User: My target is an arsenate reductase from Bacteroidota. How does the starting nanobody sit on it?

Target: MGKTELITIYHNQSCSKSCNALEVLKQSGKTYEVVEYLADVPTIEDLKTIVAKLKCKPHELIRTNEKVYIAQFKGKDLTDEEWIVAMHENPILIQRPILITRDKGIIARTPEALDNFQKS

Starting nanobody: EVQLLESGGGEVQPGGSLRLSCAASGFPIENYINSWYRQAPGKQREWVSTIFPKGFTAYAESVKGRFTISRDNAKNTLYLQMSSLRAEDTAVYYCATRPSYHDGGYYYYKKYWGQGTLVTVKP

Co-folded model of the target and the binder:
Amino acid sequence: MGKTELITIYHNQSCSKSCNALEVLKQSGKTYEVVEYLADVPTIEDLKTIVAKLKCKPHELIRTNEKVYIAQFKGKDLTDEEWIVAMHENPILIQRPILITRDKGIIARTPEALDNFQKS
Amino acid sequence: EVQLLESGGGEVQPGGSLRLSCAASGFPIENYINSWYRQAPGKQREWVSTIFPKGFTAYAESVKGRFTISRDNAKNTLYLQMSSLRAEDTAVYYCATRPSYHDGGYYYYKKYWGQGTLVTVKP
Repeated sequence: MGKTELITIYHNQSCSKSCNALEVLKQSGKTYEVVEYLADVPTIEDLKTIVAKLKCKPHELIRTNEKVYIAQFKGKDLTDEEWIVAMHENPILIQRPILITRDKGIIARTPEALDNFQKS
Repeated sequence: EVQLLESGGGEVQPGGSLRLSCAASGFPIENYINSWYRQAPGKQREWVSTIFPKGFTAYAESVKGRFTISRDNAKNTLYLQMSSLRAEDTAVYYCATRPSYHDGGYYYYKKYWGQGTLVTVKP
């Protein structure tokens, strides 16, 4: 039997790249679930798992073009844990879309990133 | 044991001011991430403001410019100075705290809440 690995997509309906990634998943035949992270805000534990699977620092997940970032977070020397709390309290800061499986994750902002994720 | 005790709520007129306090025990407040949340009747609890260990502050858009979070490390107390109060600020206000470090221990995944203090802004 082939793999039946669940893909979780952290999705924003107002983001064209996020909608594109979701459409690709819908047509892929793979098993997936959708988390609308602005409404169903990821827990601290969820965010730590996401960052670990992305193999990045928490601050790399921050959308630096957001008004709240520019006004309140830009230039601040926060720890990794503090950035995770900042994203939990301000989920608009979270880069999207994020695709997560059991053992890996990506930020699927390009067709190339999404295609590479599905090949592995 | 981590404990948080809010005080300072009450009735105020629109445009008025209140200062909320959150007395903390069992931990030094300056080493933790401290937040205020509020819950209006029939609504979900919402984030209001956070102060981080290095003193950096952040605010929900609905209160920015009207509310100020602060702390007094010697008194181990978190504050919320509220001004220009409006009817929509009527809520039970809660303080909350989280460890800010990468300890795999119990506090790493736990948020601690106070019991809340009621703020009523008269219509």

Advisor: Every structure and binding outcome here comes from computation, not experiment. Numbering runs sequentially along each chain, without an antibody scheme.

The binder's Ser35, Tyr37 and Thr50 hydrogen-bond to target Glu89, which also meets binder Trp47 and Arg98. In CDR2, Phe52, Phe56 and Ala58 cover a patch around target Phe73 and Leu78, while binder Lys54 pairs with target Asp77. Ile33 in CDR1 rests against target Glu82 and Val85, and CDR3 reaches target Glu45 and Glu81.

User: What happens with glycine in place of the binder's Tyr59?

Advisor: The modelled interaction gets weaker. This CDR2 position keeps its backbone hydrogen bond to target Gln72, but binder Lys64 loses contact with that glutamine. The tyrosine side chain may help organize this edge of the interface.

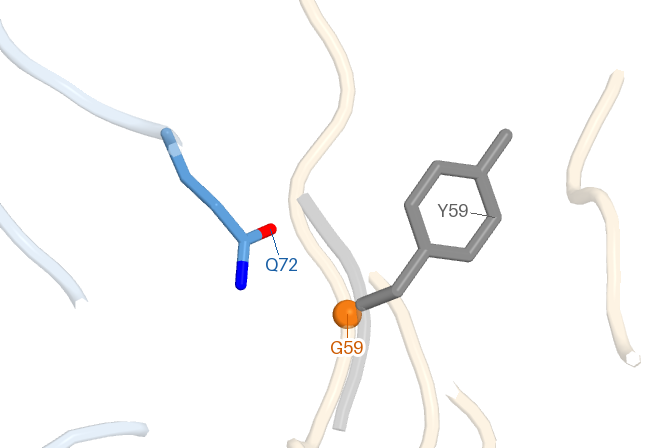
Glycine (orange) in place of binder Tyr59 (gray), with target Gln72 in blue. Only one of the repeated predictions is pictured each time, with dashes for its possible hydrogen bonds; the description keeps to bonds found in a majority of the models.

User: And asparagine in place of Tyr109?

Advisor: This variant is predicted to bind more tightly and becomes the current lead. The CDR3 tyrosine simply lies against target Glu45. Asparagine keeps that contact and adds a hydrogen bond, so the gain plausibly comes from offering an amide donor to an acidic residue.

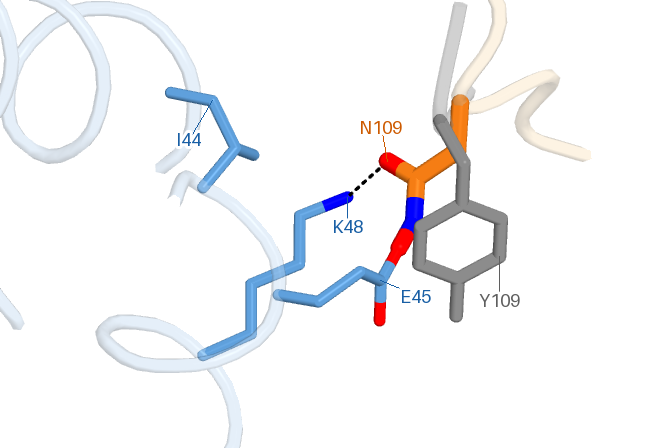
Asparagine in place of binder Tyr109, with target Ile44, Glu45 and Lys48.

User: What does serine in place of Lys54 do?

Advisor: It is predicted to weaken binding greatly. Lysine forms a salt bridge from CDR2 to target Asp77, which a short, neutral serine cannot reproduce. The variant has no reliable modelled placement, so blaming the missing bridge is an inference.

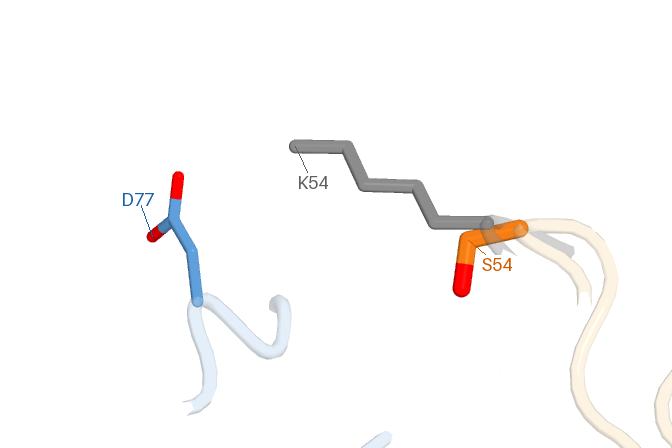
Serine in place of binder Lys54, with target Asp77.

User: How about isoleucine in place of Phe56?

Advisor: Predicted binding is essentially unchanged, and the current lead keeps phenylalanine. Both side chains lie against target Lys76 and Leu78, suggesting that a sizeable hydrophobic group can serve here without being aromatic.

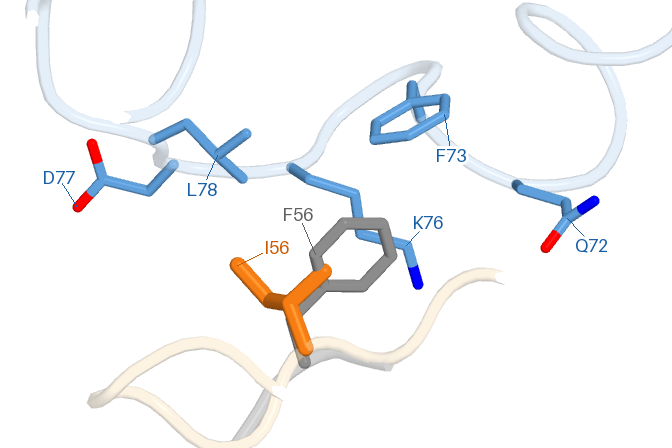
Isoleucine in place of binder Phe56, with target Lys76, Asp77 and Leu78 among the residues shown.

User: What about valine in place of Pro53, together with histidine in place of Tyr108?

Advisor: The modelled interaction gets stronger, and both substitutions join Asn109 in the current lead. In CDR2, valine retains proline's contact with target Glu82 and adds a backbone hydrogen bond to it, probably through the backbone NH that proline lacks. Position 108 in CDR3 has no lasting target contact either way. Valine is thus the likelier cause, but neither substitution is tested alone.

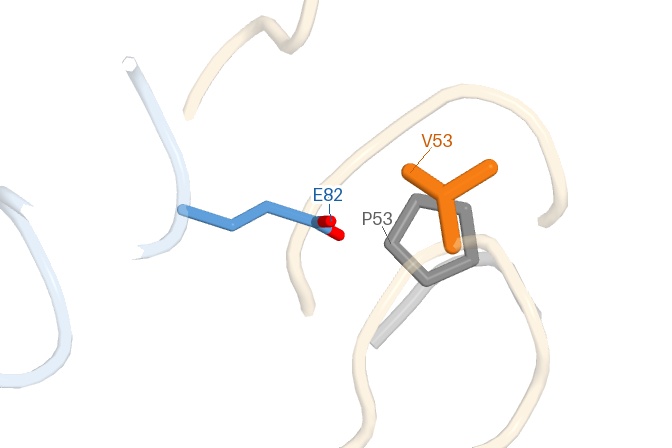
Valine in place of binder Pro53, with target Glu82.

User: How does histidine in place of Phe52 fare?

Advisor: It is strongly disfavored by the calculation. Phenylalanine nestles among target Phe73, Leu78 and Glu82, whereas the histidine variant cannot be placed with confidence. A smaller, more polar ring presumably suits this largely greasy patch poorly.

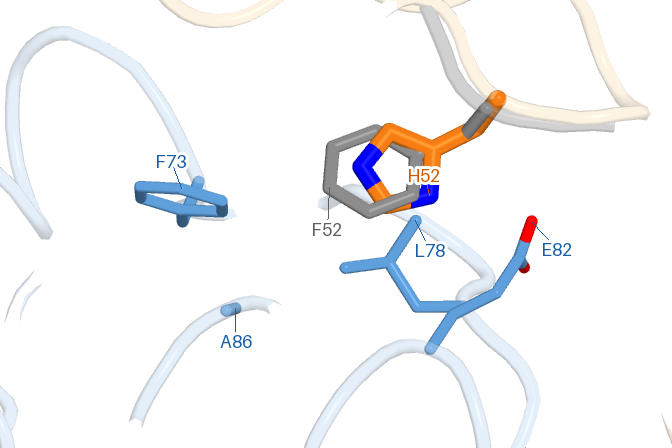
Histidine in place of binder Phe52, overlaid on the earlier design's pose, with target Phe73, Leu78, Glu82 and Ala86.

User: And histidine in place of Tyr59?

Advisor: This variant is predicted to bind far more weakly than the current lead. The backbone hydrogen bond to target Gln72 remains, so the contacts do not explain the drop.

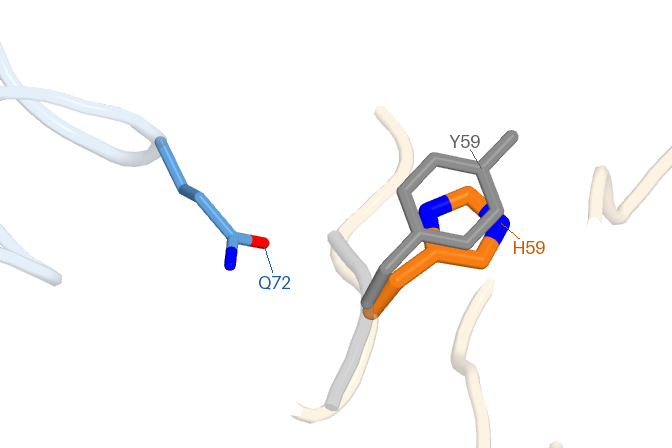
Histidine in place of binder Tyr59, with target Gln72.

User: What comes of arginine in place of Lys54?

Advisor: It is predicted to strengthen binding and is carried into the current lead. The salt bridge to target Asp77 persists, although binder Tyr107 loses contact with target Lys48. Arginine's broad guanidinium group may engage the carboxylate better than lysine's amine does. Together with the serine result, this suggests a preference for a long, positive side chain.

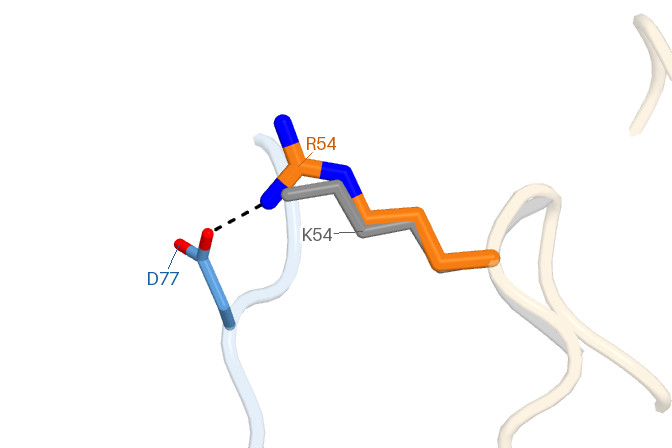
Arginine in place of binder Lys54, with target Asp77.

User: With Arg54 present, what does histidine in place of Phe52 do?

Advisor: The modelled interaction again gets much weaker. No trustworthy pose emerges to compare with phenylalanine's packing against target Phe73, Leu78 and Glu82. The nearby arginine apparently cannot compensate for the more polar ring.

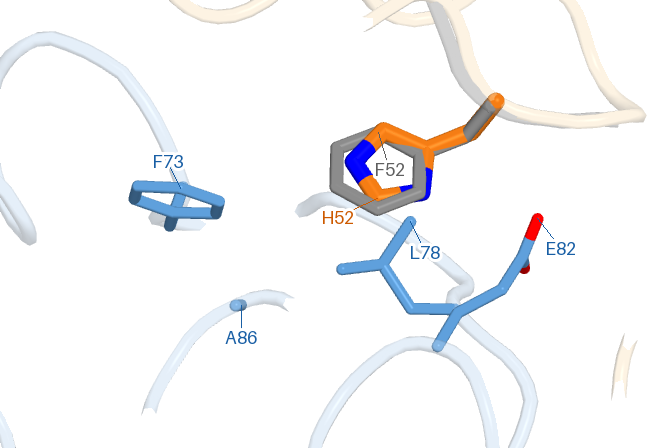
Histidine in place of binder Phe52, superimposed on the earlier design's pose, with target Phe73, Leu78, Glu82 and Ala86.

User: What about lysine in place of Val53, plus isoleucine in place of Ala58?

Advisor: The pair is heavily disfavored by the calculation. Lysine keeps the backbone bond to target Glu82, loses valine's packing there and forms a salt bridge with target Glu81. Isoleucine touches target Gln72 as well as alanine's partner, Phe73.

Other contacts appear too, but binder Tyr37 loses its hydrogen bond to target Glu89, binder Phe52 leaves target Phe73, and binder Phe56 leaves target Asp77. Added bulk may displace central contacts, though neither substitution can be blamed individually.

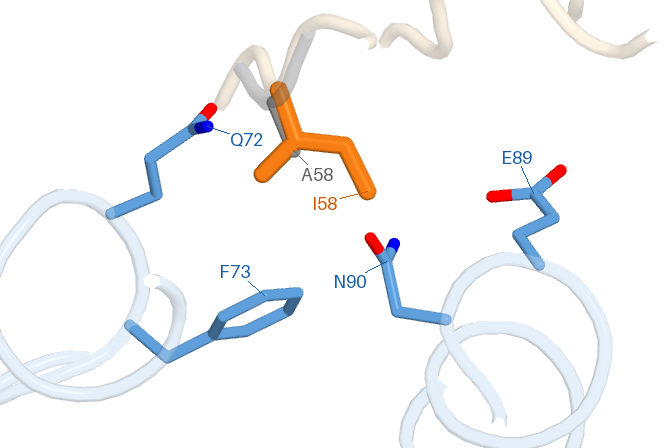
Isoleucine in place of binder Ala58, with target Gln72, Phe73, Glu89 and Asn90.

User: And valine in place of Ile33?

Advisor: It is predicted to weaken binding sharply. Isoleucine spans target Glu82 and Val85, while valine, one carbon smaller, reaches only Glu82. Binder Ser100 also loses its backbone hydrogen bond to target Thr79 and its packing against target Glu82. The extra carbon may help seat the binder on this helix.

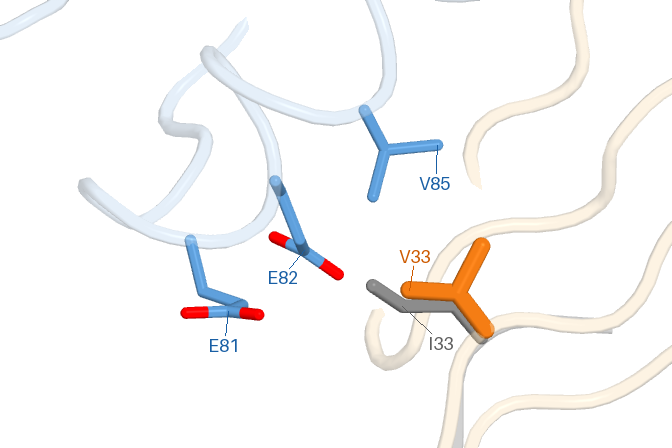
Valine in place of binder Ile33, with target Glu81, Glu82 and Val85.

User: How does threonine in place of Phe56 compare?

Advisor: The variant is predicted to bind much more weakly. In the current lead, phenylalanine touches target Lys76, Asp77 and Leu78, and threonine misses Asp77. Binder Phe52 gains contact with target Val85, but binder Tyr37 loses its bond to target Glu89, and both contacts of binder Ser100 disappear. Since isoleucine is tolerated in an earlier lead, threonine is probably too small or too polar.

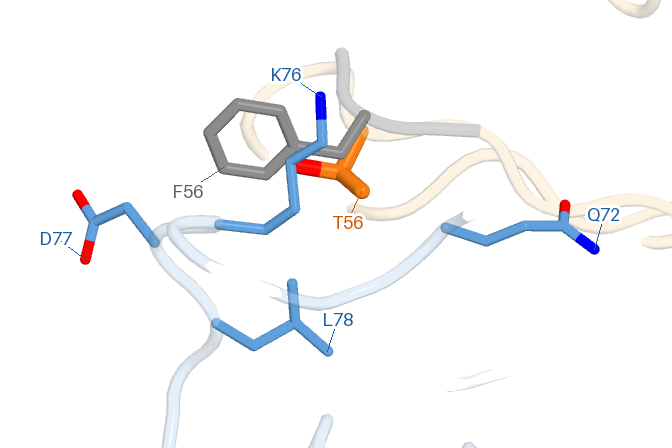
Threonine in place of binder Phe56, with target Gln72, Lys76, Asp77 and Leu78.

User: What happens with leucine in place of Tyr101?

Advisor: The modelled interaction gets weaker. Either residue at this CDR3 position only grazes target Glu81. Binder Asn109 gains a hydrogen bond to target Lys48, but binder Ser100 lets go of target Thr79 and Glu82, suggesting an indirect effect through loop shape.

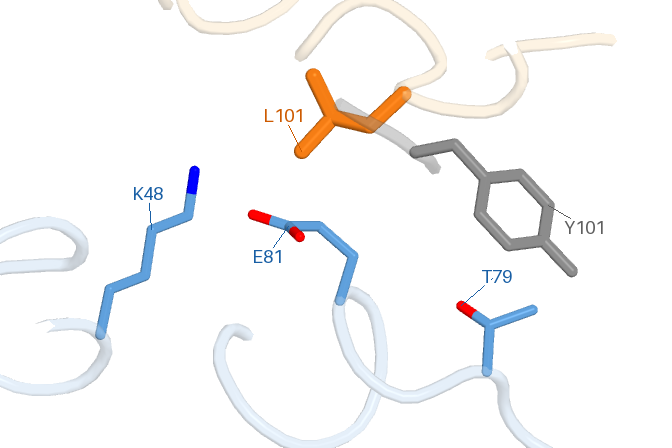
Leucine in place of binder Tyr101, with target Lys48, Thr79 and Glu81.

User: And tryptophan in place of Phe56, with phenylalanine in place of Tyr59?

Advisor: This combination is disfavored by the calculation. Tryptophan still meets target Lys76 and Leu78 but not Asp77, and binder position 59 keeps its backbone bond to target Gln72. Binder Ser100 again loses both contacts. The cost could come from the larger ring, the missing hydroxyl or both.

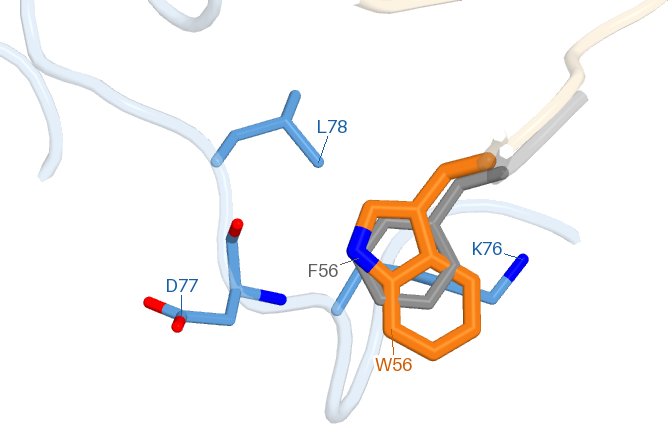
Tryptophan in place of binder Phe56, with target Lys76, Asp77 and Leu78.

User: What does proline in place of Phe56 do?

Advisor: It is predicted to weaken binding greatly. Proline touches target Lys76 and Leu78 but loses Asp77. Binder Tyr101 settles against target Glu81, while binder Ser100 parts from target Thr79 and Glu82. Proline offers less hydrophobic surface and may also strain the CDR2 backbone.

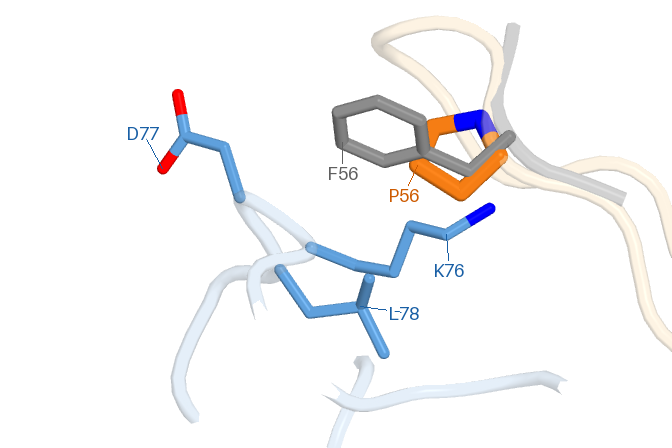
Proline in place of binder Phe56, with target Lys76, Asp77 and Leu78.

User: How about leucine in place of Tyr59?

Advisor: The modelled interaction gets far weaker. The backbone bond to target Gln72 survives, and binder Asn109 gains a hydrogen bond to target Lys48. However, packing is lost between binder Lys64 and target Gln72, and between binder Ser100 and target Glu82. Tyrosine may support the surrounding binder structure, though the contacts leave unexplained why leucine and histidine cost more than glycine.

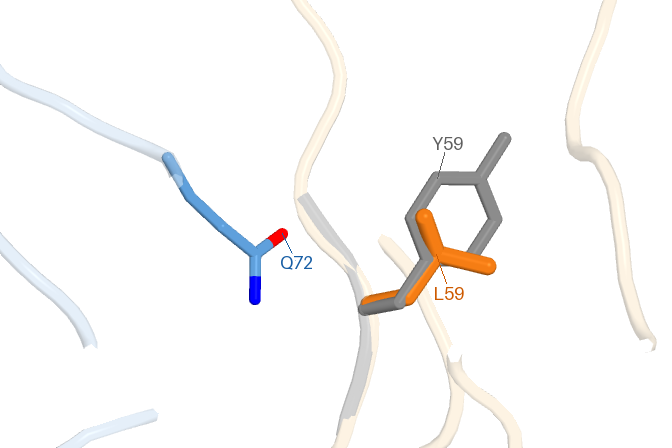
Leucine in place of binder Tyr59, with target Gln72.

User: Which variant ranks best overall?

Advisor: The one combining Val53, Arg54, His108 and Asn109, which is predicted to bind far more tightly than the start and has a confidently modelled interface.

Its sequence: EVQLLESGGGEVQPGGSLRLSCAASGFPIENYINSWYRQAPGKQREWVSTIFVRGFTAYAESVKGRFTISRDNAKNTLYLQMSSLRAEDTAVYYCATRPSYHDGGYYHNKKYWGQGTLVTVKP

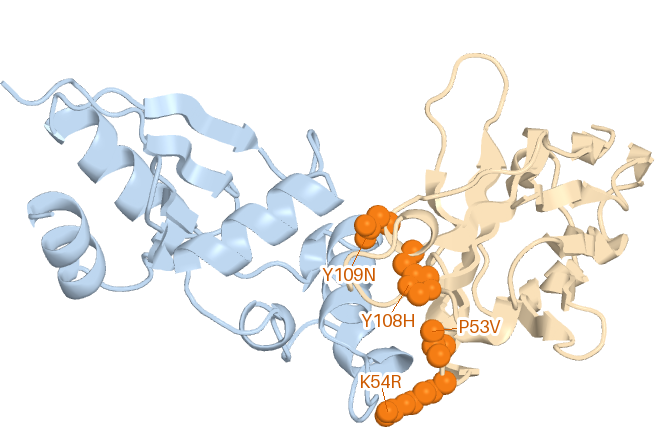
The whole complex, with the target pale blue, the binder pale orange and the side chains that differ from the start as orange spheres.

User: What does this target want from a binder?

Advisor: The predictions favor hydrophobic packing flanked by well-placed polar groups. On the binder, that means phenylalanine at 52 against target Phe73 and Leu78, isoleucine at 33 to reach target Val85, and a substantial nonpolar residue at 56, either phenylalanine or, in an earlier lead, isoleucine. Binder Ser35, Tyr37, Trp47 and Thr50 surround target Glu89 with hydrogen bonds.

They also favor a positive charge at binder position 54, preferably arginine, facing target Asp77. Valine at 53 offers a backbone bond to target Glu82, though its benefit is seen only alongside binder His108. Asparagine is preferred to tyrosine at 109, although its bond to target Glu45 is not among the best variant's contacts. In that variant, binder Arg98 lies near target Lys48, a possible repulsion.

The calculations argue for keeping binder Tyr59 and Tyr101, even though their side chains do little directly against the target. They disfavor trimming position 33, histidine at 52, serine at 54, threonine or proline at 56, and lysine at 53 combined with isoleucine at 58.